# Design review: minibinder variants against a Xanthomonas cupin

The target is a cupin from Xanthomonas.

Target sequence: MSGAPRVLRARAFTGSRAWEALPVALLDGIGVRIHWTDQPYVWHVNDGQEVFVVLDGQVQMRWRVHGVEQAALLQAGDLFHAPEGTEHVAHPQGPARVLVVERDGSP

Starting binder sequence: GITPRELGRRLVRKFRRGLPDMSRAELARFLTFMAGRSPGFSPKSRALHRFFESAVADDELANRAIDEILAELAR

All structures and binding changes described here are computed predictions, not measurements.

## R37Y and S38M

The predicted outcome of R37Y with S38M is a large loss of binding. In the starting binder's second helix, Arg37 hydrogen-bonds to target Tyr41 and the Pro107 backbone, while Ser38 bonds to the backbone of target Ala21. The variant has no reliable modelled placement, and either replacement could be responsible.

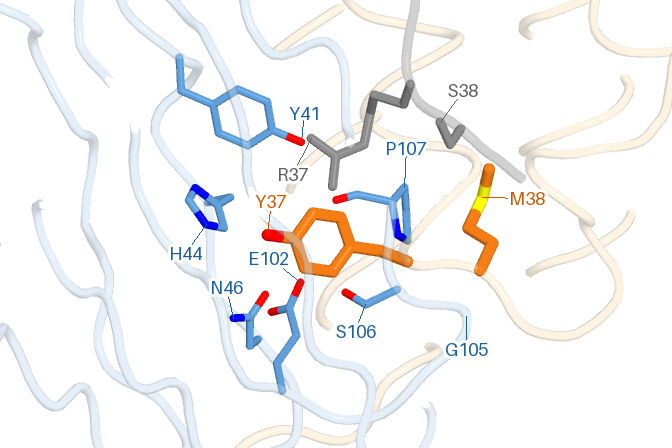
R37Y and S38M overlaid on the earlier pose near target Tyr41, Glu102 and Pro107, with old side chains gray, new ones orange and target residues blue. Throughout, dashed lines are the polar contacts of just the one model drawn; the description keeps to bonds found in a majority of the models.

## S38M and S45H

S38M and S45H, applied to the starting binder, yield a far looser predicted binder. Both replace small hydrogen-bonding side chains: Ser38 faces target Ala21, and Ser45, in helix 3, engages target Asp104 and Gly105. No convincing complex emerges. Met38 is common to both losses, which makes it a suspect without isolating it.

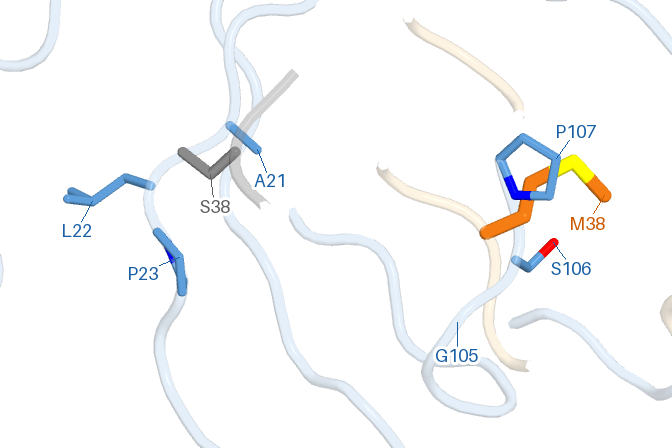
S38M overlaid on the earlier pose near target Ala21, Leu22 and Pro23.

## F15Y

Of the starting design and the F15Y variant, the better predicted binder is the variant. Phe15, in helix 1, rests against target Tyr41, Val42 and His44. Tyrosine keeps that packing, reaches target Pro107, and adds hydrogen bonds to its backbone and to Tyr41. The hydroxyl appears to outweigh the loss of binder Arg37's bond to that same backbone. This variant becomes the working design.

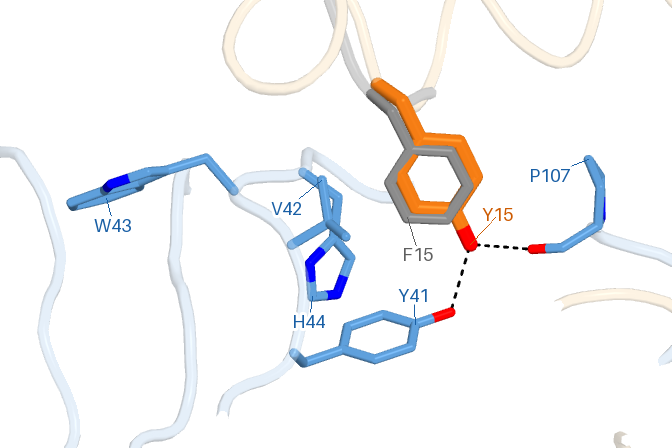
F15Y beside target Tyr41, Val42, His44 and Pro107.

## K14Q

With K14Q, modelled binding drops sharply. Lys14, in helix 1, lies against target His44 and Pro107, pairs backbones with Val45, and hydrogen-bonds to Ser106 and Pro107. The variant finds no dependable pose. Lysine's reach and positive charge may suit the end of the target chain better than a shorter, neutral amide does.

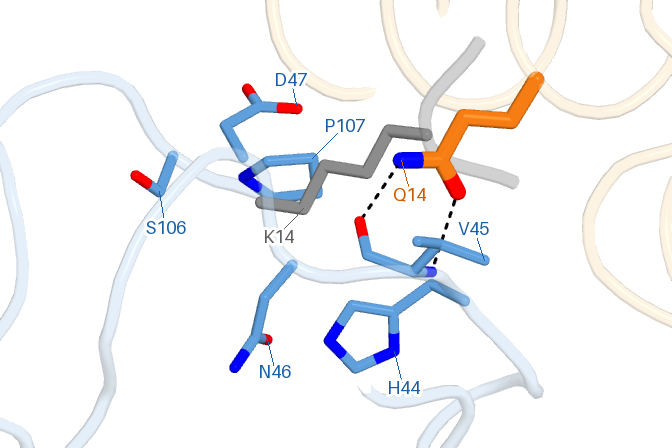
K14Q near target His44, Val45, Ser106 and Pro107.

## L11R and F52Y

The computed outcome of L11R with F52Y is a large loss of binding. Leu11, in helix 1, sits against target Pro107, which Phe52 grazes from helix 3. More polar groups may spoil the proline's hydrophobic surroundings, but the variant's placement is too uncertain to show this, and neither replacement is tested alone.

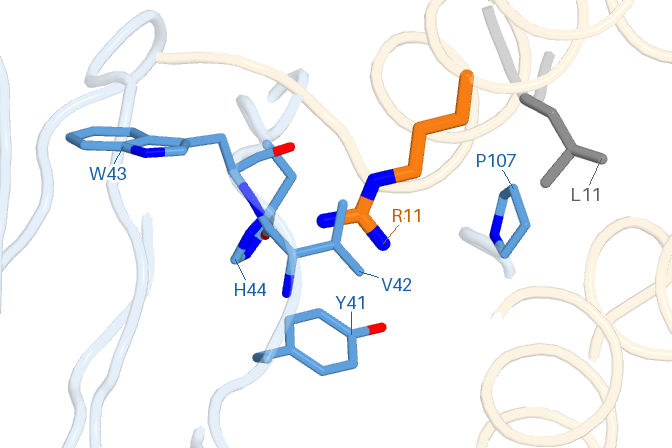
L11R overlaid on the earlier pose near target His44 and Pro107.

## G18W and L48Y

G18W and L48Y yield a looser predicted binder. Loop residue Gly18 only brushes target Val42 and Trp43, whereas tryptophan contacts Trp43, His44 and Glu87. In helix 3, Tyr48 extends leucine's contact with target Pro107 to Gly105 and Ser106. Binder Arg10 and Arg13 gain contacts too, but Tyr15 stops packing against target Tyr41 and Pro107. The added bulk may unseat a more valuable interaction.

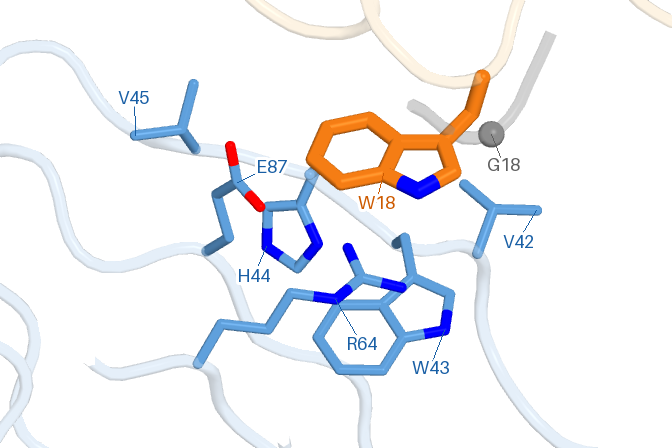
G18W beside target Trp43, His44 and Glu87.

## F33M, L48Q and D59P

Between the working design and the variant carrying F33M, L48Q and D59P, the better predicted binder is the variant, by a wide margin. Met33, in helix 2, keeps phenylalanine's contacts with target Trp19 and Tyr41. Gln48 still meets target Pro107 and adds a hydrogen bond to the Gly105 backbone. Position 59, in helix 4, has no lasting target contact before or after.

Elsewhere, binder Gly18 pairs backbones with target Trp43, binder Arg17 settles against Trp43 and Val45, and binder Ser38 leaves target Ala21. The gain cannot be assigned to one replacement, and all three are carried forward.

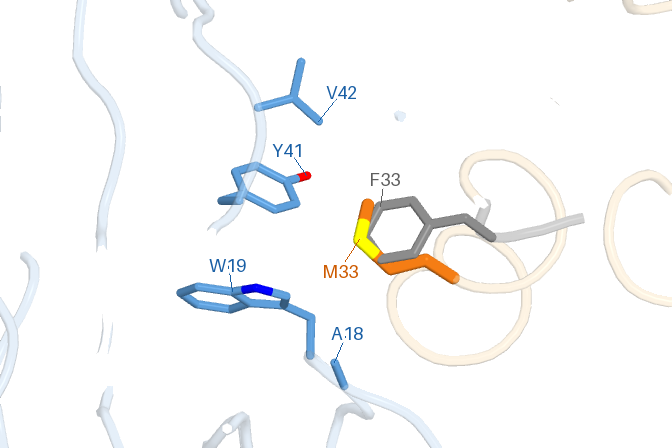
F33M beside target Trp19 and Tyr41.

## P39E

With P39E, modelled binding holds steady. This loop position hydrogen-bonds through its backbone to target Arg33 with either side chain. Glutamate adds contact with target Pro23 to no evident benefit, so the working design keeps proline.

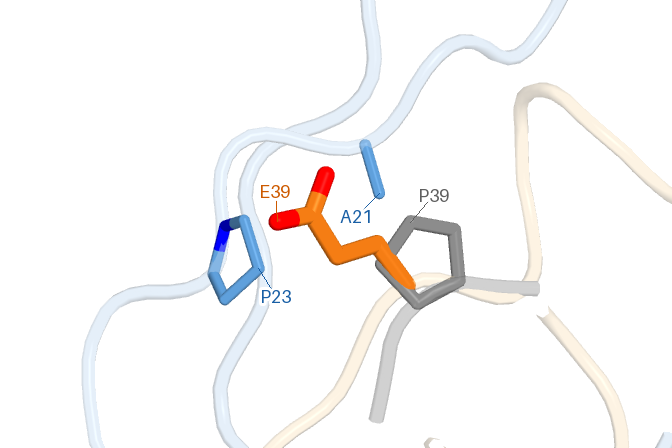
P39E near target Ala21 and Pro23.

## A35D and S45R

The predicted outcome of A35D with S45R is no real change in binding. In helix 2, Asp35 turns a glancing contact with target Arg17 into a salt bridge. Arg45 trades serine's hydrogen bonds for bonds to the backbone of target Asp104 and Ser106, but brings positive charge near target Arg33. Gains and costs may cancel, and neither replacement is kept.

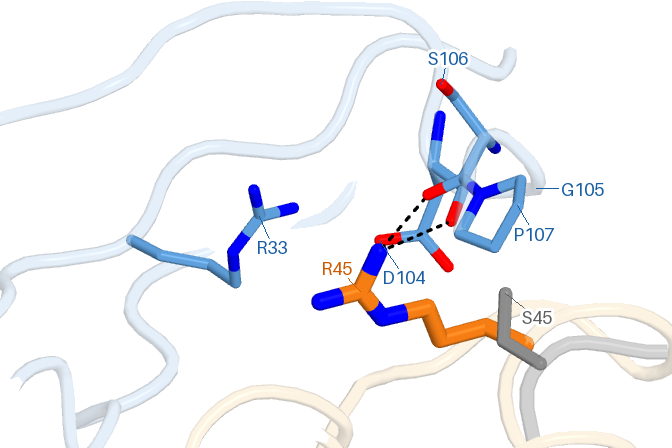
S45R beside target Arg33, Asp104 and Ser106.

## R17A

R17A yields a predicted binder equivalent to the working design. Alanine in this binder loop gives up a salt bridge to target Glu87 and contact with Val45, yet still touches Trp43 and Glu87. Binder Gly36 and Arg37 also lose contacts. The Glu87 salt bridge seems dispensable, though the working design is unchanged.

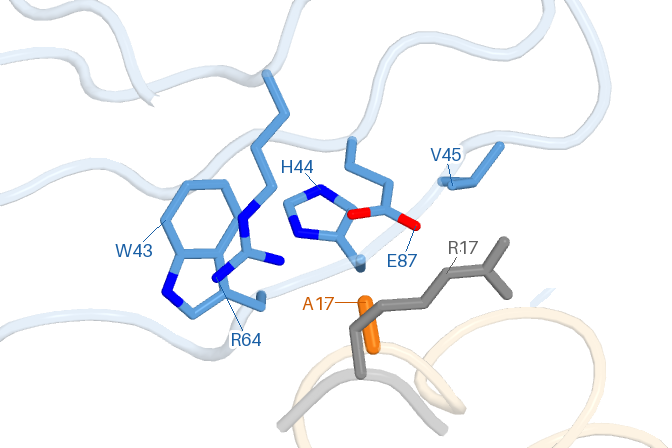
R17A beside target Trp43, Val45 and Glu87.

## F30W

Of the working design and the F30W variant, neither is predicted to bind better. Both rings reach from helix 2 to target Val42. The larger one finds no new partner, and binder Met34 loses contact with target Pro107. Phe30 stays.

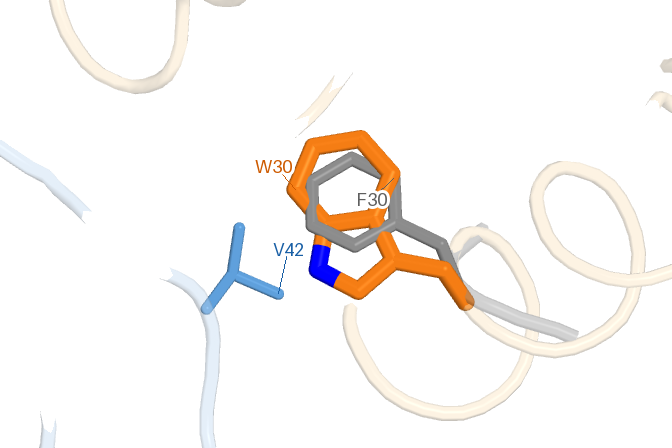
F30W beside target Val42.

## M33N and Q48L

With M33N and Q48L, computed binding drops. The short, polar Asn33 leaves target Trp19 and Tyr41, only skimming Arg17 and Ala18. Leu48 lies against target Ser106 and Pro107 but lacks the hydrogen bond to Gly105. Binder Arg37 also loses its bonds to target Tyr41 and Glu102. Uncovering the two aromatic rings is a plausible cause, although the replacements are not separated.

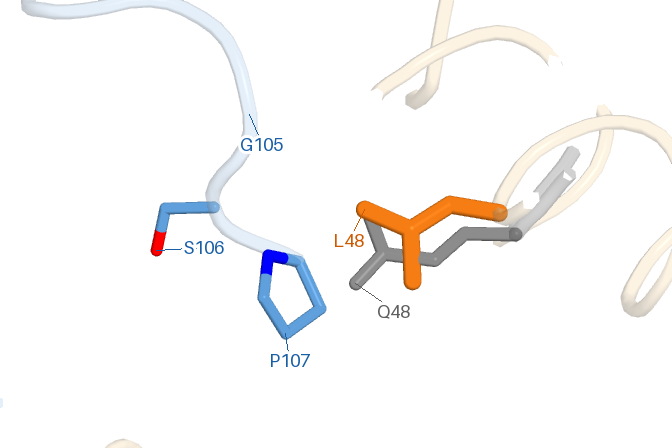
Q48L beside target Gly105, Ser106 and Pro107.

## F41P

The predicted outcome of F41P is a loss of binding. Binder Phe41 spreads from its loop across target Pro23 through Leu26, reaches Gly31 and Arg33, and bonds through its backbone to Asp104. Proline retains only the Leu26 contact. Its smaller surface and lack of a backbone NH could both contribute.

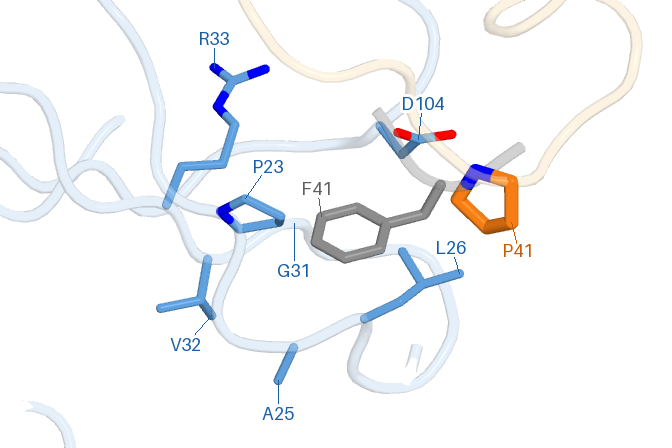
F41P near target Pro23, Leu26, Arg33 and Asp104.

## S45H

S45H alone yields a looser predicted binder. Histidine hydrogen-bonds to target Arg33 and Asp104, but merely touches Gly105, whose backbone serine bonds to. A rigid ring may fit here less readily than small serine or flexible arginine. The loss is milder than with S38M included, which again implicates Met38, although the parent designs differ.

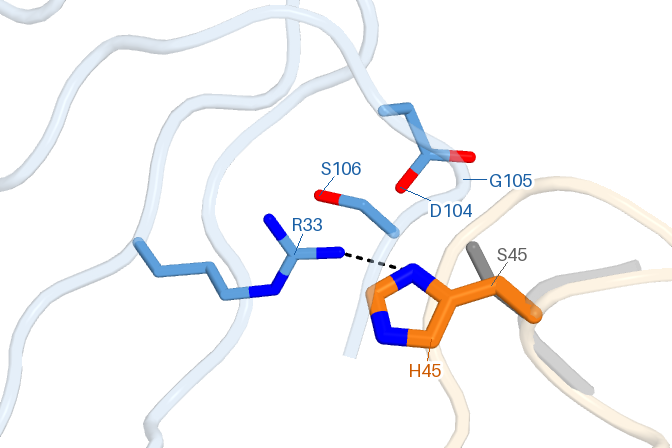
S45H beside target Arg33, Asp104 and Gly105.

## F41D and Q48L

Between the working design and the variant with F41D and Q48L, the prediction favors neither. Asp41 sheds most of phenylalanine's packing but forms a salt bridge with target Arg33, despite the like charge of nearby Asp104. Leu48 again loses the bond to target Gly105, and binder Ser45 loses its bond to Asp104. Charge pairing may substitute for packing at binder position 41. Neither replacement is carried forward.

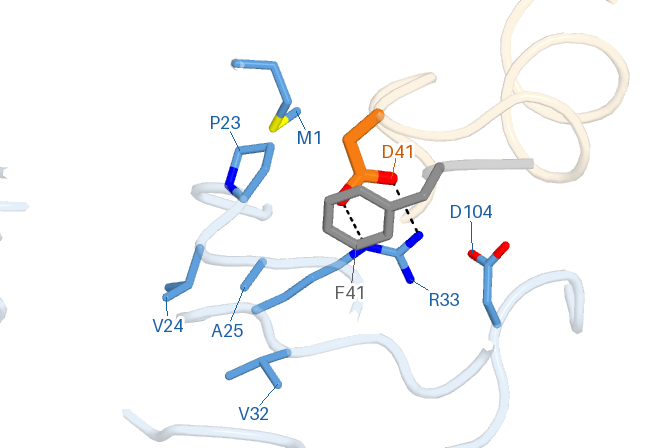
F41D near target Pro23, Arg33 and Asp104.

## R17A and P39K

With R17A and P39K, modelled binding rises. Ala17 again forgoes the salt bridge to target Glu87. Lys39 keeps the backbone bond to target Arg33, lies along Glu20, Ala21 and Pro23, and forms a salt bridge with Glu20, though target Arg17 is close. Since R17A alone is neutral, lysine probably supplies the gain, and glutamate's lack of benefit at position 39 suggests that charge matters. Both replacements enter the working design.

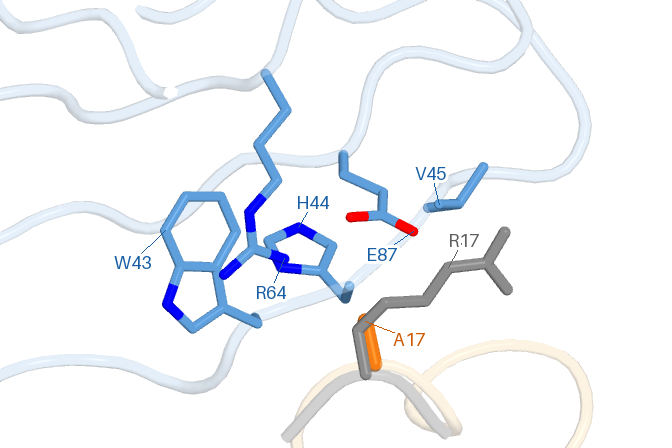
R17A near target Trp43, Arg64 and Glu87.

## Y15I, G36Y and R37M

The predicted outcome of Y15I, G36Y and R37M is a large loss of binding. Ile15 retains only target His44, losing tyrosine's hydrogen bonds. In helix 2, Tyr36 keeps the backbone pairing with target Ala21 and adds contacts with Arg17 and Glu20. Met37 still rests on target Trp19 and Tyr41, but loses the Tyr41 hydrogen bond and the Glu102 salt bridge. Binder Lys39 also parts from target Glu20. The lost polar interactions likely outweigh the new packing, though no single replacement can be blamed.

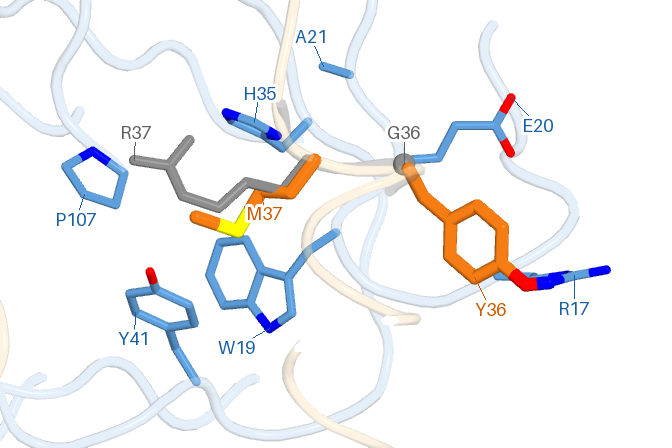
R37M and G36Y near target Arg17, Trp19, Glu20 and Tyr41.

## The resulting design

The best design carries F15Y, R17A, F33M, P39K, L48Q and D59P. It is predicted to bind far better than the start, with a confidently modelled interface.

Final sequence: GITPRELGRRLVRKYRAGLPDMSRAELARFLTMMAGRSKGFSPKSRAQHRFFESAVADPELANRAIDEILAELAR

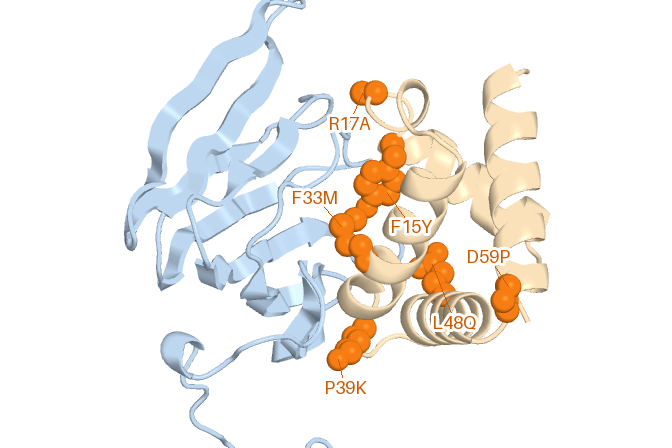
The whole final complex, with the target pale blue, the binder pale orange and side chains that differ from the start as orange spheres.

## What this target wants from a binder

The predictions favor a binder that surrounds target Tyr41, His44 and Pro107 with both packing and hydrogen bonds. The clearest evidence supports lysine at binder position 14 and tyrosine at 15. Combined replacements suggest leucine at 11, methionine at 33 against target Trp19 and Tyr41, and arginine at 37 reaching Tyr41 and Glu102. Glutamine at 48 offers a bond to target Gly105, but may not be essential.

Along the target's Glu20 to Leu26 strand and around Asp104, they favor lysine at binder position 39, serine at 45 and probably a small residue at 38. Position 41 suits phenylalanine, with aspartate a possible alternative. Position 17 tolerates arginine or alanine, and position 30 either aromatic tried.

The predictions disfavor glutamine at 14, proline at 41 and histidine at 45. They also weigh against combinations that put methionine at 38, add polarity at 11 and 52, crowd 18 and 48, shorten 33, or strip the polar groups from 15 and 37. Extra contacts do not appear to pay when they disturb binder Tyr15 or Arg37.